Student: The target is reactive intermediate/imine deaminase from Actinomycetes: MPKTEIRTDEAPTPVAAFSQAVRKGNVLQVAGQVAFDPTGAIVGETVAEQTRQTLRNVNTVLAAAGASMDDVVMLRVYLTDTDHFAEMNEAYGEFMSAPFPARTTVYVGLPKGLLIEIDALAVLGD

The starting minibinder is: SDEYAGLTPEERELFEERPDNAGLLYLPWNFFQAYRRGGRPVTVAHLREAFRRNYRLLARHGASREELREFARQFRSFLRKFRRYARRR

Tutor: All structures and outcomes here are computed predictions, and none has been confirmed by experiment.

Student: What does Y26→V + E67→Y do to the binder? Y26 lies against target V15 and F36, and E67 forms a salt bridge with target K112.

Tutor: Predicted binding is greatly reduced, and the model cannot place the binder reliably. Losing the aromatic ring, the charge pair or both could be responsible. The starting design remains the baseline.

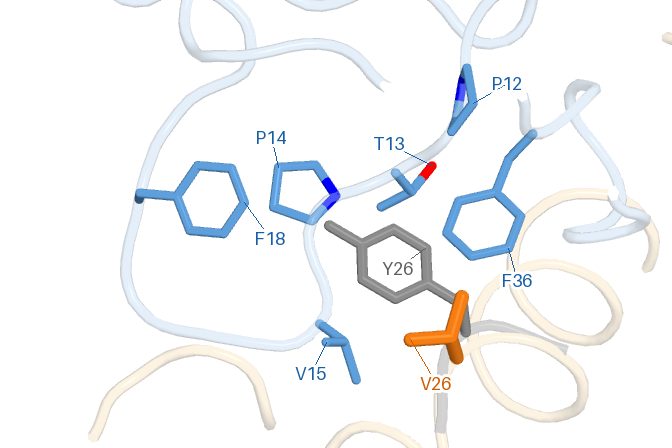
Y26→V near target P14, V15 and F36, with the old side chain gray, the new one orange and target residues blue. Throughout, dashed lines are the polar contacts of just the one model drawn; some don't hold up in repeat predictions, and the text doesn't count them.

Student: And R37→V + R53→K? R37 pairs with target D9, while R53 only grazes target I42.

Tutor: The modelled interaction gets much weaker, with no dependable placement. Valine cannot form a salt bridge, but the two substitutions' effects cannot be separated here.

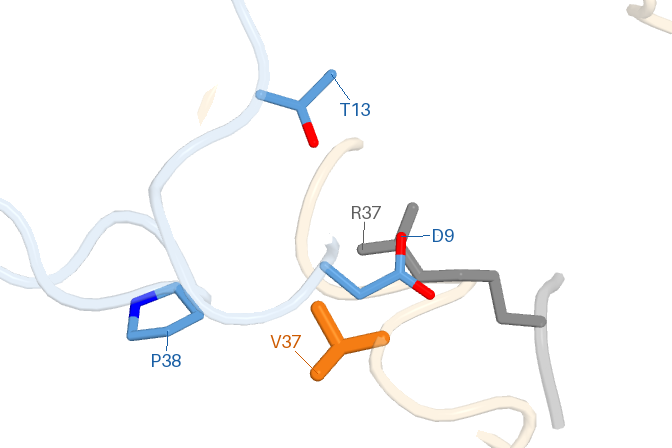
R37→V, overlaid on the earlier pose, near target D9, T13 and P38.

Student: In G23→V + L57→I, the glycine hardly reaches target F36, and the leucine contacts target I42 and E45. What happens?

Tutor: Predicted affinity rises, and this mutant becomes the baseline. V23, in helix 2, meets target F36, I42 and L114. I57, in helix 3, keeps leucine's partners and adds target G113. Fuller hydrophobic packing is a plausible reason, though neither substitution is isolated.

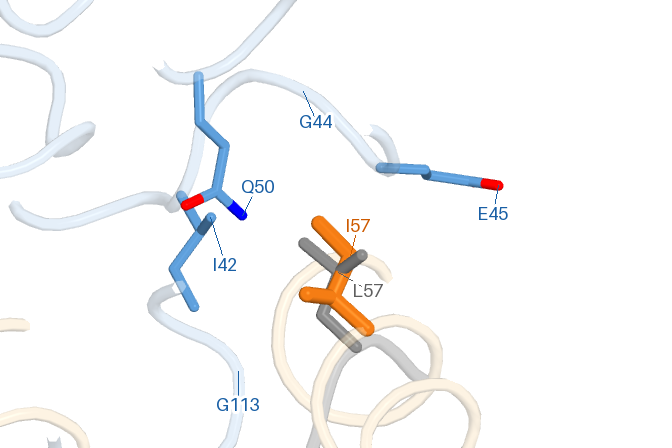
L57→I beside target I42, E45 and G113.

Student: What about E3→F + W29→F? E3 rests on target V15 and A16. W29 touches target V15 and hydrogen bonds to the target's P14 backbone.

Tutor: By the model, this mutant is far less likely to bind, and its position is uncertain. Phenylalanine lacks tryptophan's ring NH, so losing that hydrogen bond may contribute.

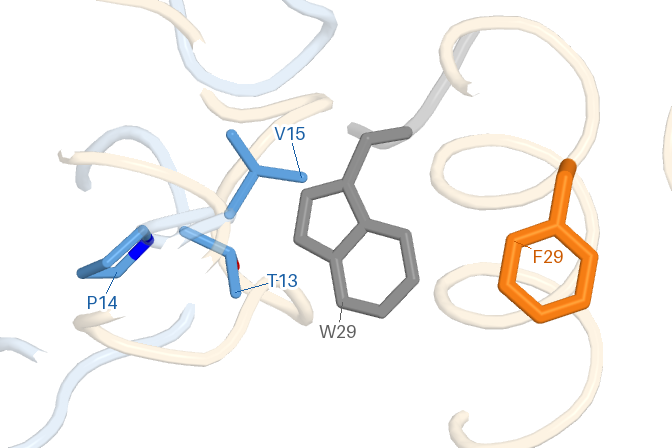
W29→F, overlaid on the earlier pose, beside target T13, P14 and V15.

Student: And Q33→E + H61→Y? Q33 brushes target T13, while H61 hydrogen bonds to the backbone of target E45 and touches target L115.

Tutor: Predicted affinity falls sharply, and no reliable complex emerges. Tyrosine may be too long to reproduce the histidine's bond from this loop, although the new negative charge could also matter.

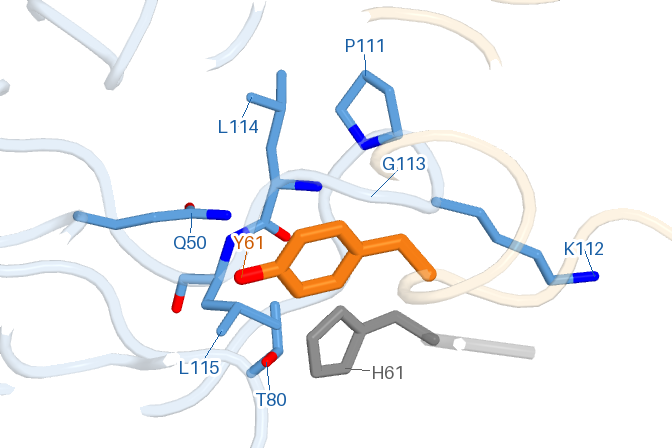
H61→Y, overlaid on the earlier pose, near target Q50, G113 and L115.

Student: How does A63→L + E67→Q fare? A63 just reaches target K112, the salt bridge partner of binder E67.

Tutor: It is predicted to be deleterious. L63 now leans on that lysine, but Q67 makes no lasting contact. The extra packing apparently cannot replace the charge pair.

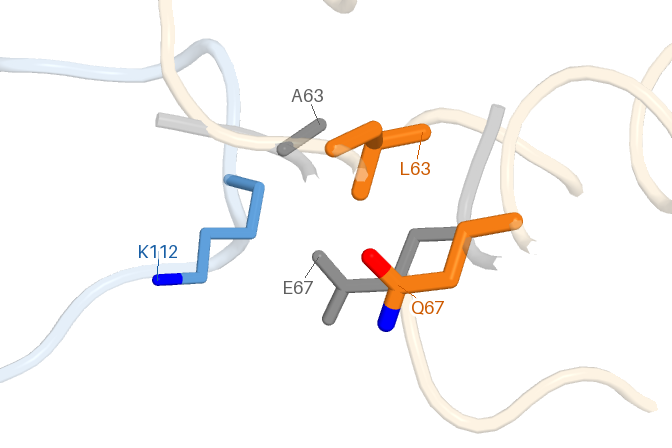
A63→L + E67→Q around target K112.

Student: At the binder's N-terminus, S1 skims target A17 and E3 contacts target V15 and A16. What does S1→Y + E3→M do?

Tutor: Predicted binding is essentially unchanged, so the baseline stays. Y1 covers target A16 and A17, while M3 keeps only target V15. Contact added at this tip seems to be worth little.

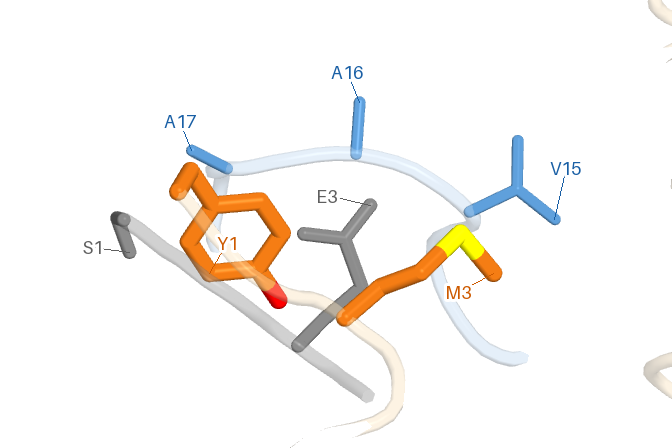
S1→Y + E3→M beside target V15, A16 and A17.

Student: And F31→S + N54→H? F31 lightly touches target T39. N54 sits against target A41 and I42, hydrogen bonding to the target backbone at G40 and I42.

Tutor: The modelled interaction gets far weaker. S31 still grazes target T39, and H54 retains everything but the bond to target G40. Histidine probably matches this backbone less well than an amide, though removing F31 could also loosen the binder's fold.

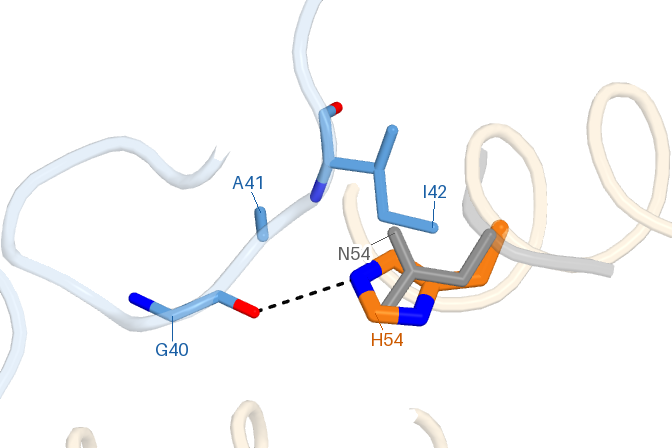
N54→H against target G40, A41 and I42.

Student: What of W29→N + H61→Y? The old residues bond to the backbones of target P14 and E45, respectively.

Tutor: The pair is predicted to be strongly deleterious, leaving no trustworthy arrangement. Both mutants altering W29 do badly, as do both carrying Y61, which suggests these positions matter without isolating either.

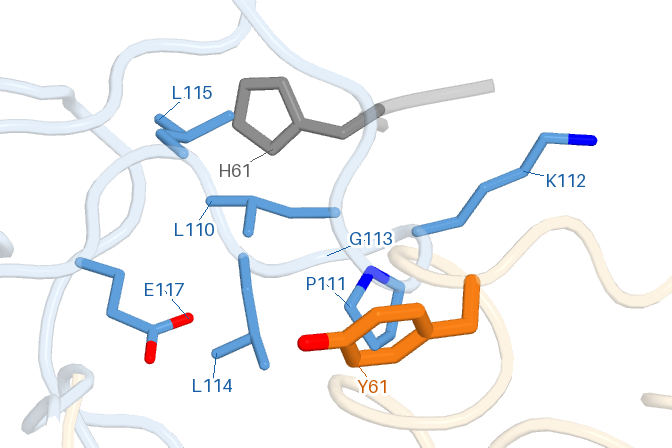
H61→Y, overlaid on the earlier pose, near target K112, G113 and L115.

Student: R37→L + R60→I replaces arginines that pair with target D9 and E45. What is the effect?

Tutor: It is predicted to be neutral and is not kept. L37 scarcely reaches target D9, while I60 still touches target E45. Both salt bridges may be dispensable, or a new one between binder R40 and target E10 may compensate.

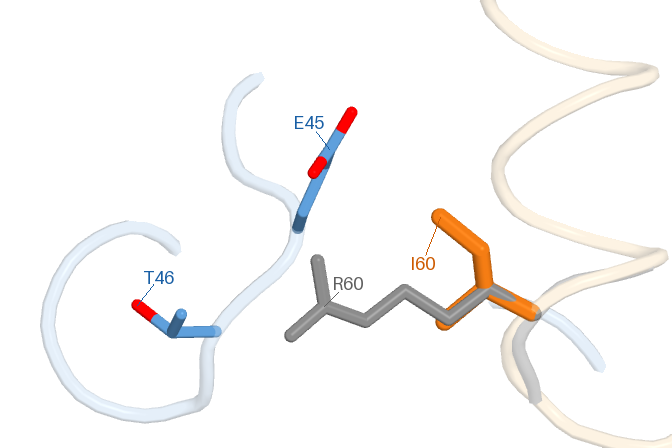
R60→I beside target E45 and T46.

Student: And S1→R + E3→D, where the old residues lie along target V15, A16 and A17?

Tutor: Predicted affinity stays about level, and the baseline holds. R1 has no stable partner, and the shorter D3 only brushes target V15 and A16. The glutamate's contacts appear to contribute little.

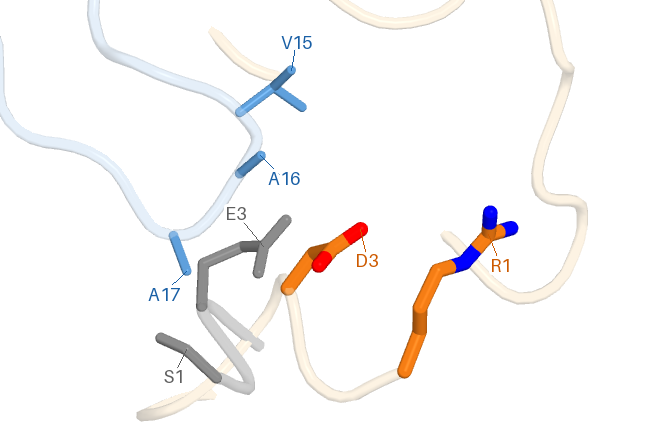
S1→R + E3→D near target V15, A16 and A17, with the old binder overlaid on the new pose.

Student: What about E3→L + R53→Y? E3 touches target V15 and A16, and R53 sits at the fringe of target D37, A41 and I42.

Tutor: Predicted binding is greatly reduced. L3 keeps target V15, while Y53 contacts target I42 and E45 and bonds to the target's G44 backbone. These contacts do not explain the drop, although position 3's earlier tolerance casts suspicion on Y53.

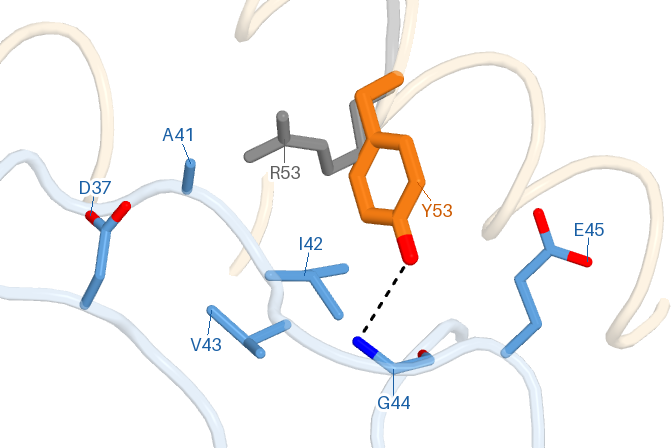
R53→Y near target I42, G44 and E45.

Student: And A63→V + E67→Y? A63 grazes target K112, and E67 pairs with it.

Tutor: This mutant is less likely to bind, by the model. Both new residues touch the lysine, but the salt bridge is gone, as is binder N54's bond to target G40. Again, a negative charge seems to suit this spot better than bulk.

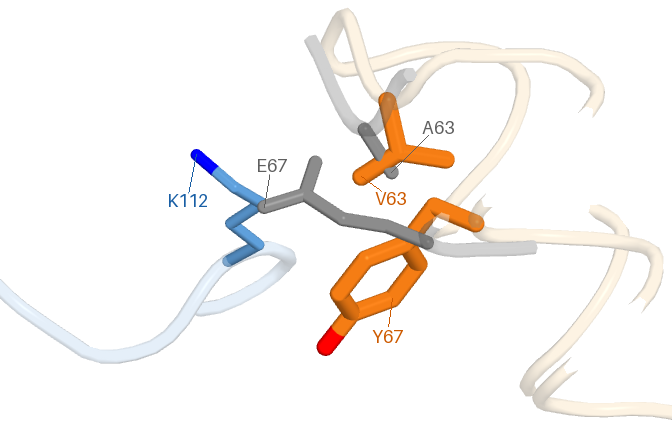
A63→V + E67→Y around target K112.

Student: What does V23→A + L25→A do? V23 nestles among target F36, I42 and L114, and L25 contacts target V15.

Tutor: Predicted binding is roughly unchanged, and the baseline is retained. A25 still reaches target V15, while A23 only skims target F36 and I42. This hints that I57 mattered more in the earlier gain, though new contacts, including binder A22 with target P111, may mask a loss.

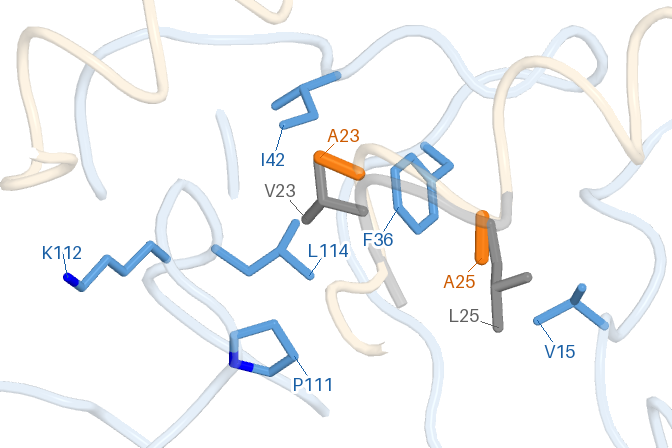
V23→A + L25→A near target V15, F36, I42 and L114.

Student: And R53→L + L58→R? R53 borders target D37, A41 and I42, and L58 lies against target K112.

Tutor: Predicted affinity falls steeply, and the model finds no convincing placement. Arginine may repel the target's lysine. Every mutant replacing R53 also does badly, so that residue may have a role its faint contacts do not reveal.

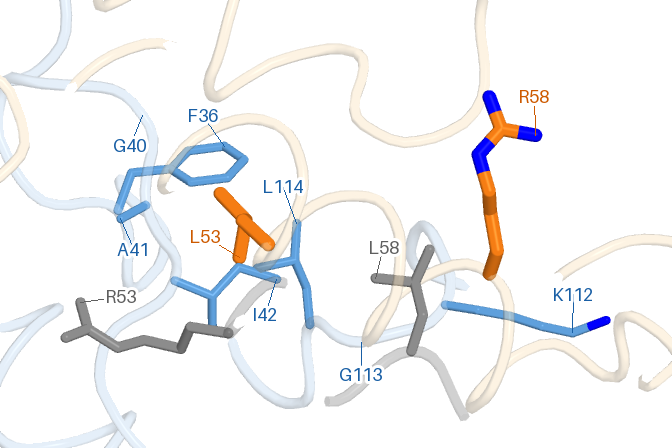
R53→L + L58→R, overlaid on the earlier pose, near target A41, I42 and K112.

Student: How about E3→P + P28→M? E3 touches target V15 and A16, whereas P28 has no consistent target partner.

Tutor: The modelled interaction gets stronger, and both substitutions join the baseline. P3 keeps the same partners, and M28 still has none. Binder A22 and L27 gain contacts with target P111 and G40, respectively. Proline may stiffen the loop, or removing one may steady helix 2.

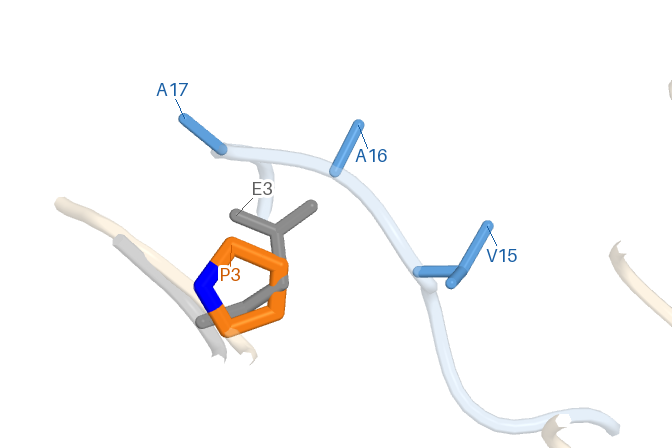
E3→P beside target V15, A16 and A17.

Student: And R37→A + N54→Q? R37 pairs with target D9, and N54 bonds to the backbones of target G40 and I42.

Tutor: Predicted binding is sharply reduced. A37 loses contact, and Q54 touches target A41 and I42 without either hydrogen bond. Since losing R37 is tolerated in another mutant, the likelier cause is glutamine's extra carbon displacing the amide.

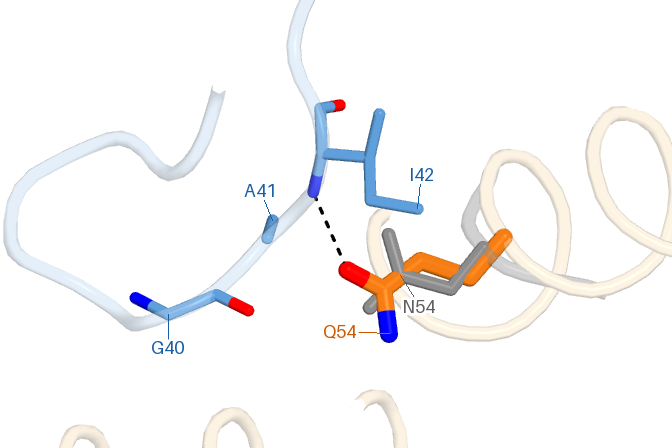
N54→Q against target G40, A41 and I42.

Student: What does A22→P + R48→V do? A22 touches target P111, and R48 makes no lasting target contact.

Tutor: It is predicted to be beneficial and becomes the baseline. P22 keeps the same partner and V48 gains none, so the contacts leave the gain unexplained. Proline might help preorganize helix 2, but either substitution could be responsible.

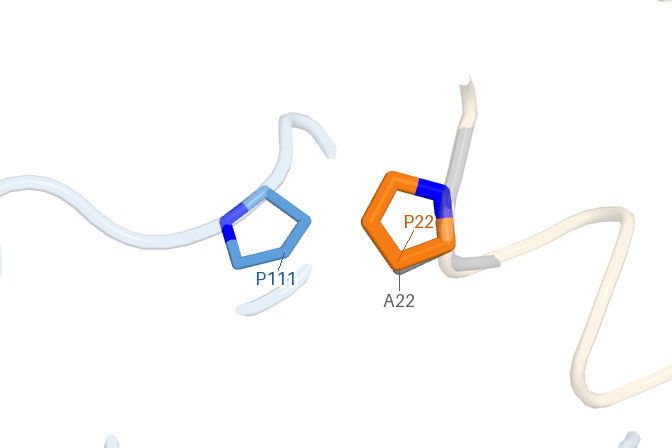
A22→P beside target P111.

Student: Which design is best overall?

Tutor: The one carrying E3→P + A22→P + G23→V + P28→M + R48→V + L57→I, whose predicted binding is greatly improved over the start, with a confidently modelled interface: SDPYAGLTPEERELFEERPDNPVLLYLMWNFFQAYRRGGRPVTVAHLVEAFRRNYRILARHGASREELREFARQFRSFLRKFRRYARRR

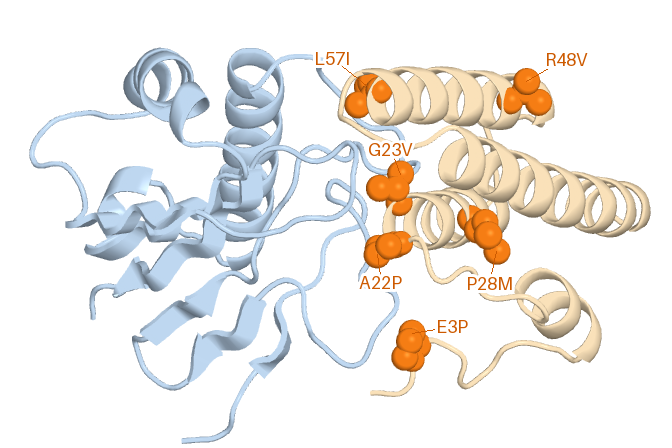
The final complex, with the target pale blue, the binder pale orange and side chains that differ from the start as orange spheres.

Student: So what does this target want from a binder?

Tutor: The predictions favor side chains that hydrogen bond to its exposed loop backbones: binder W29 to target P14, binder N54 to target G40 and I42, and binder H61 to target E45. Around these, they favor nonpolar packing, with binder Y26 on target V15 and F36, and binder I57 on target I42. Target K112 is best met by an acidic residue at binder position 67, with leucine at 58.

They also favor keeping binder R53, and prolines at 3 and 22 alongside their partner substitutions. The binder's N-terminus and positions 23, 25, 37 and 60 show some tolerance. Because substitutions come in pairs, individual roles remain inferences, but the predictions argue against reshaping the backbone-bonding side chains, trading binder E67's charge for bulk, or placing a positive charge beside target K112.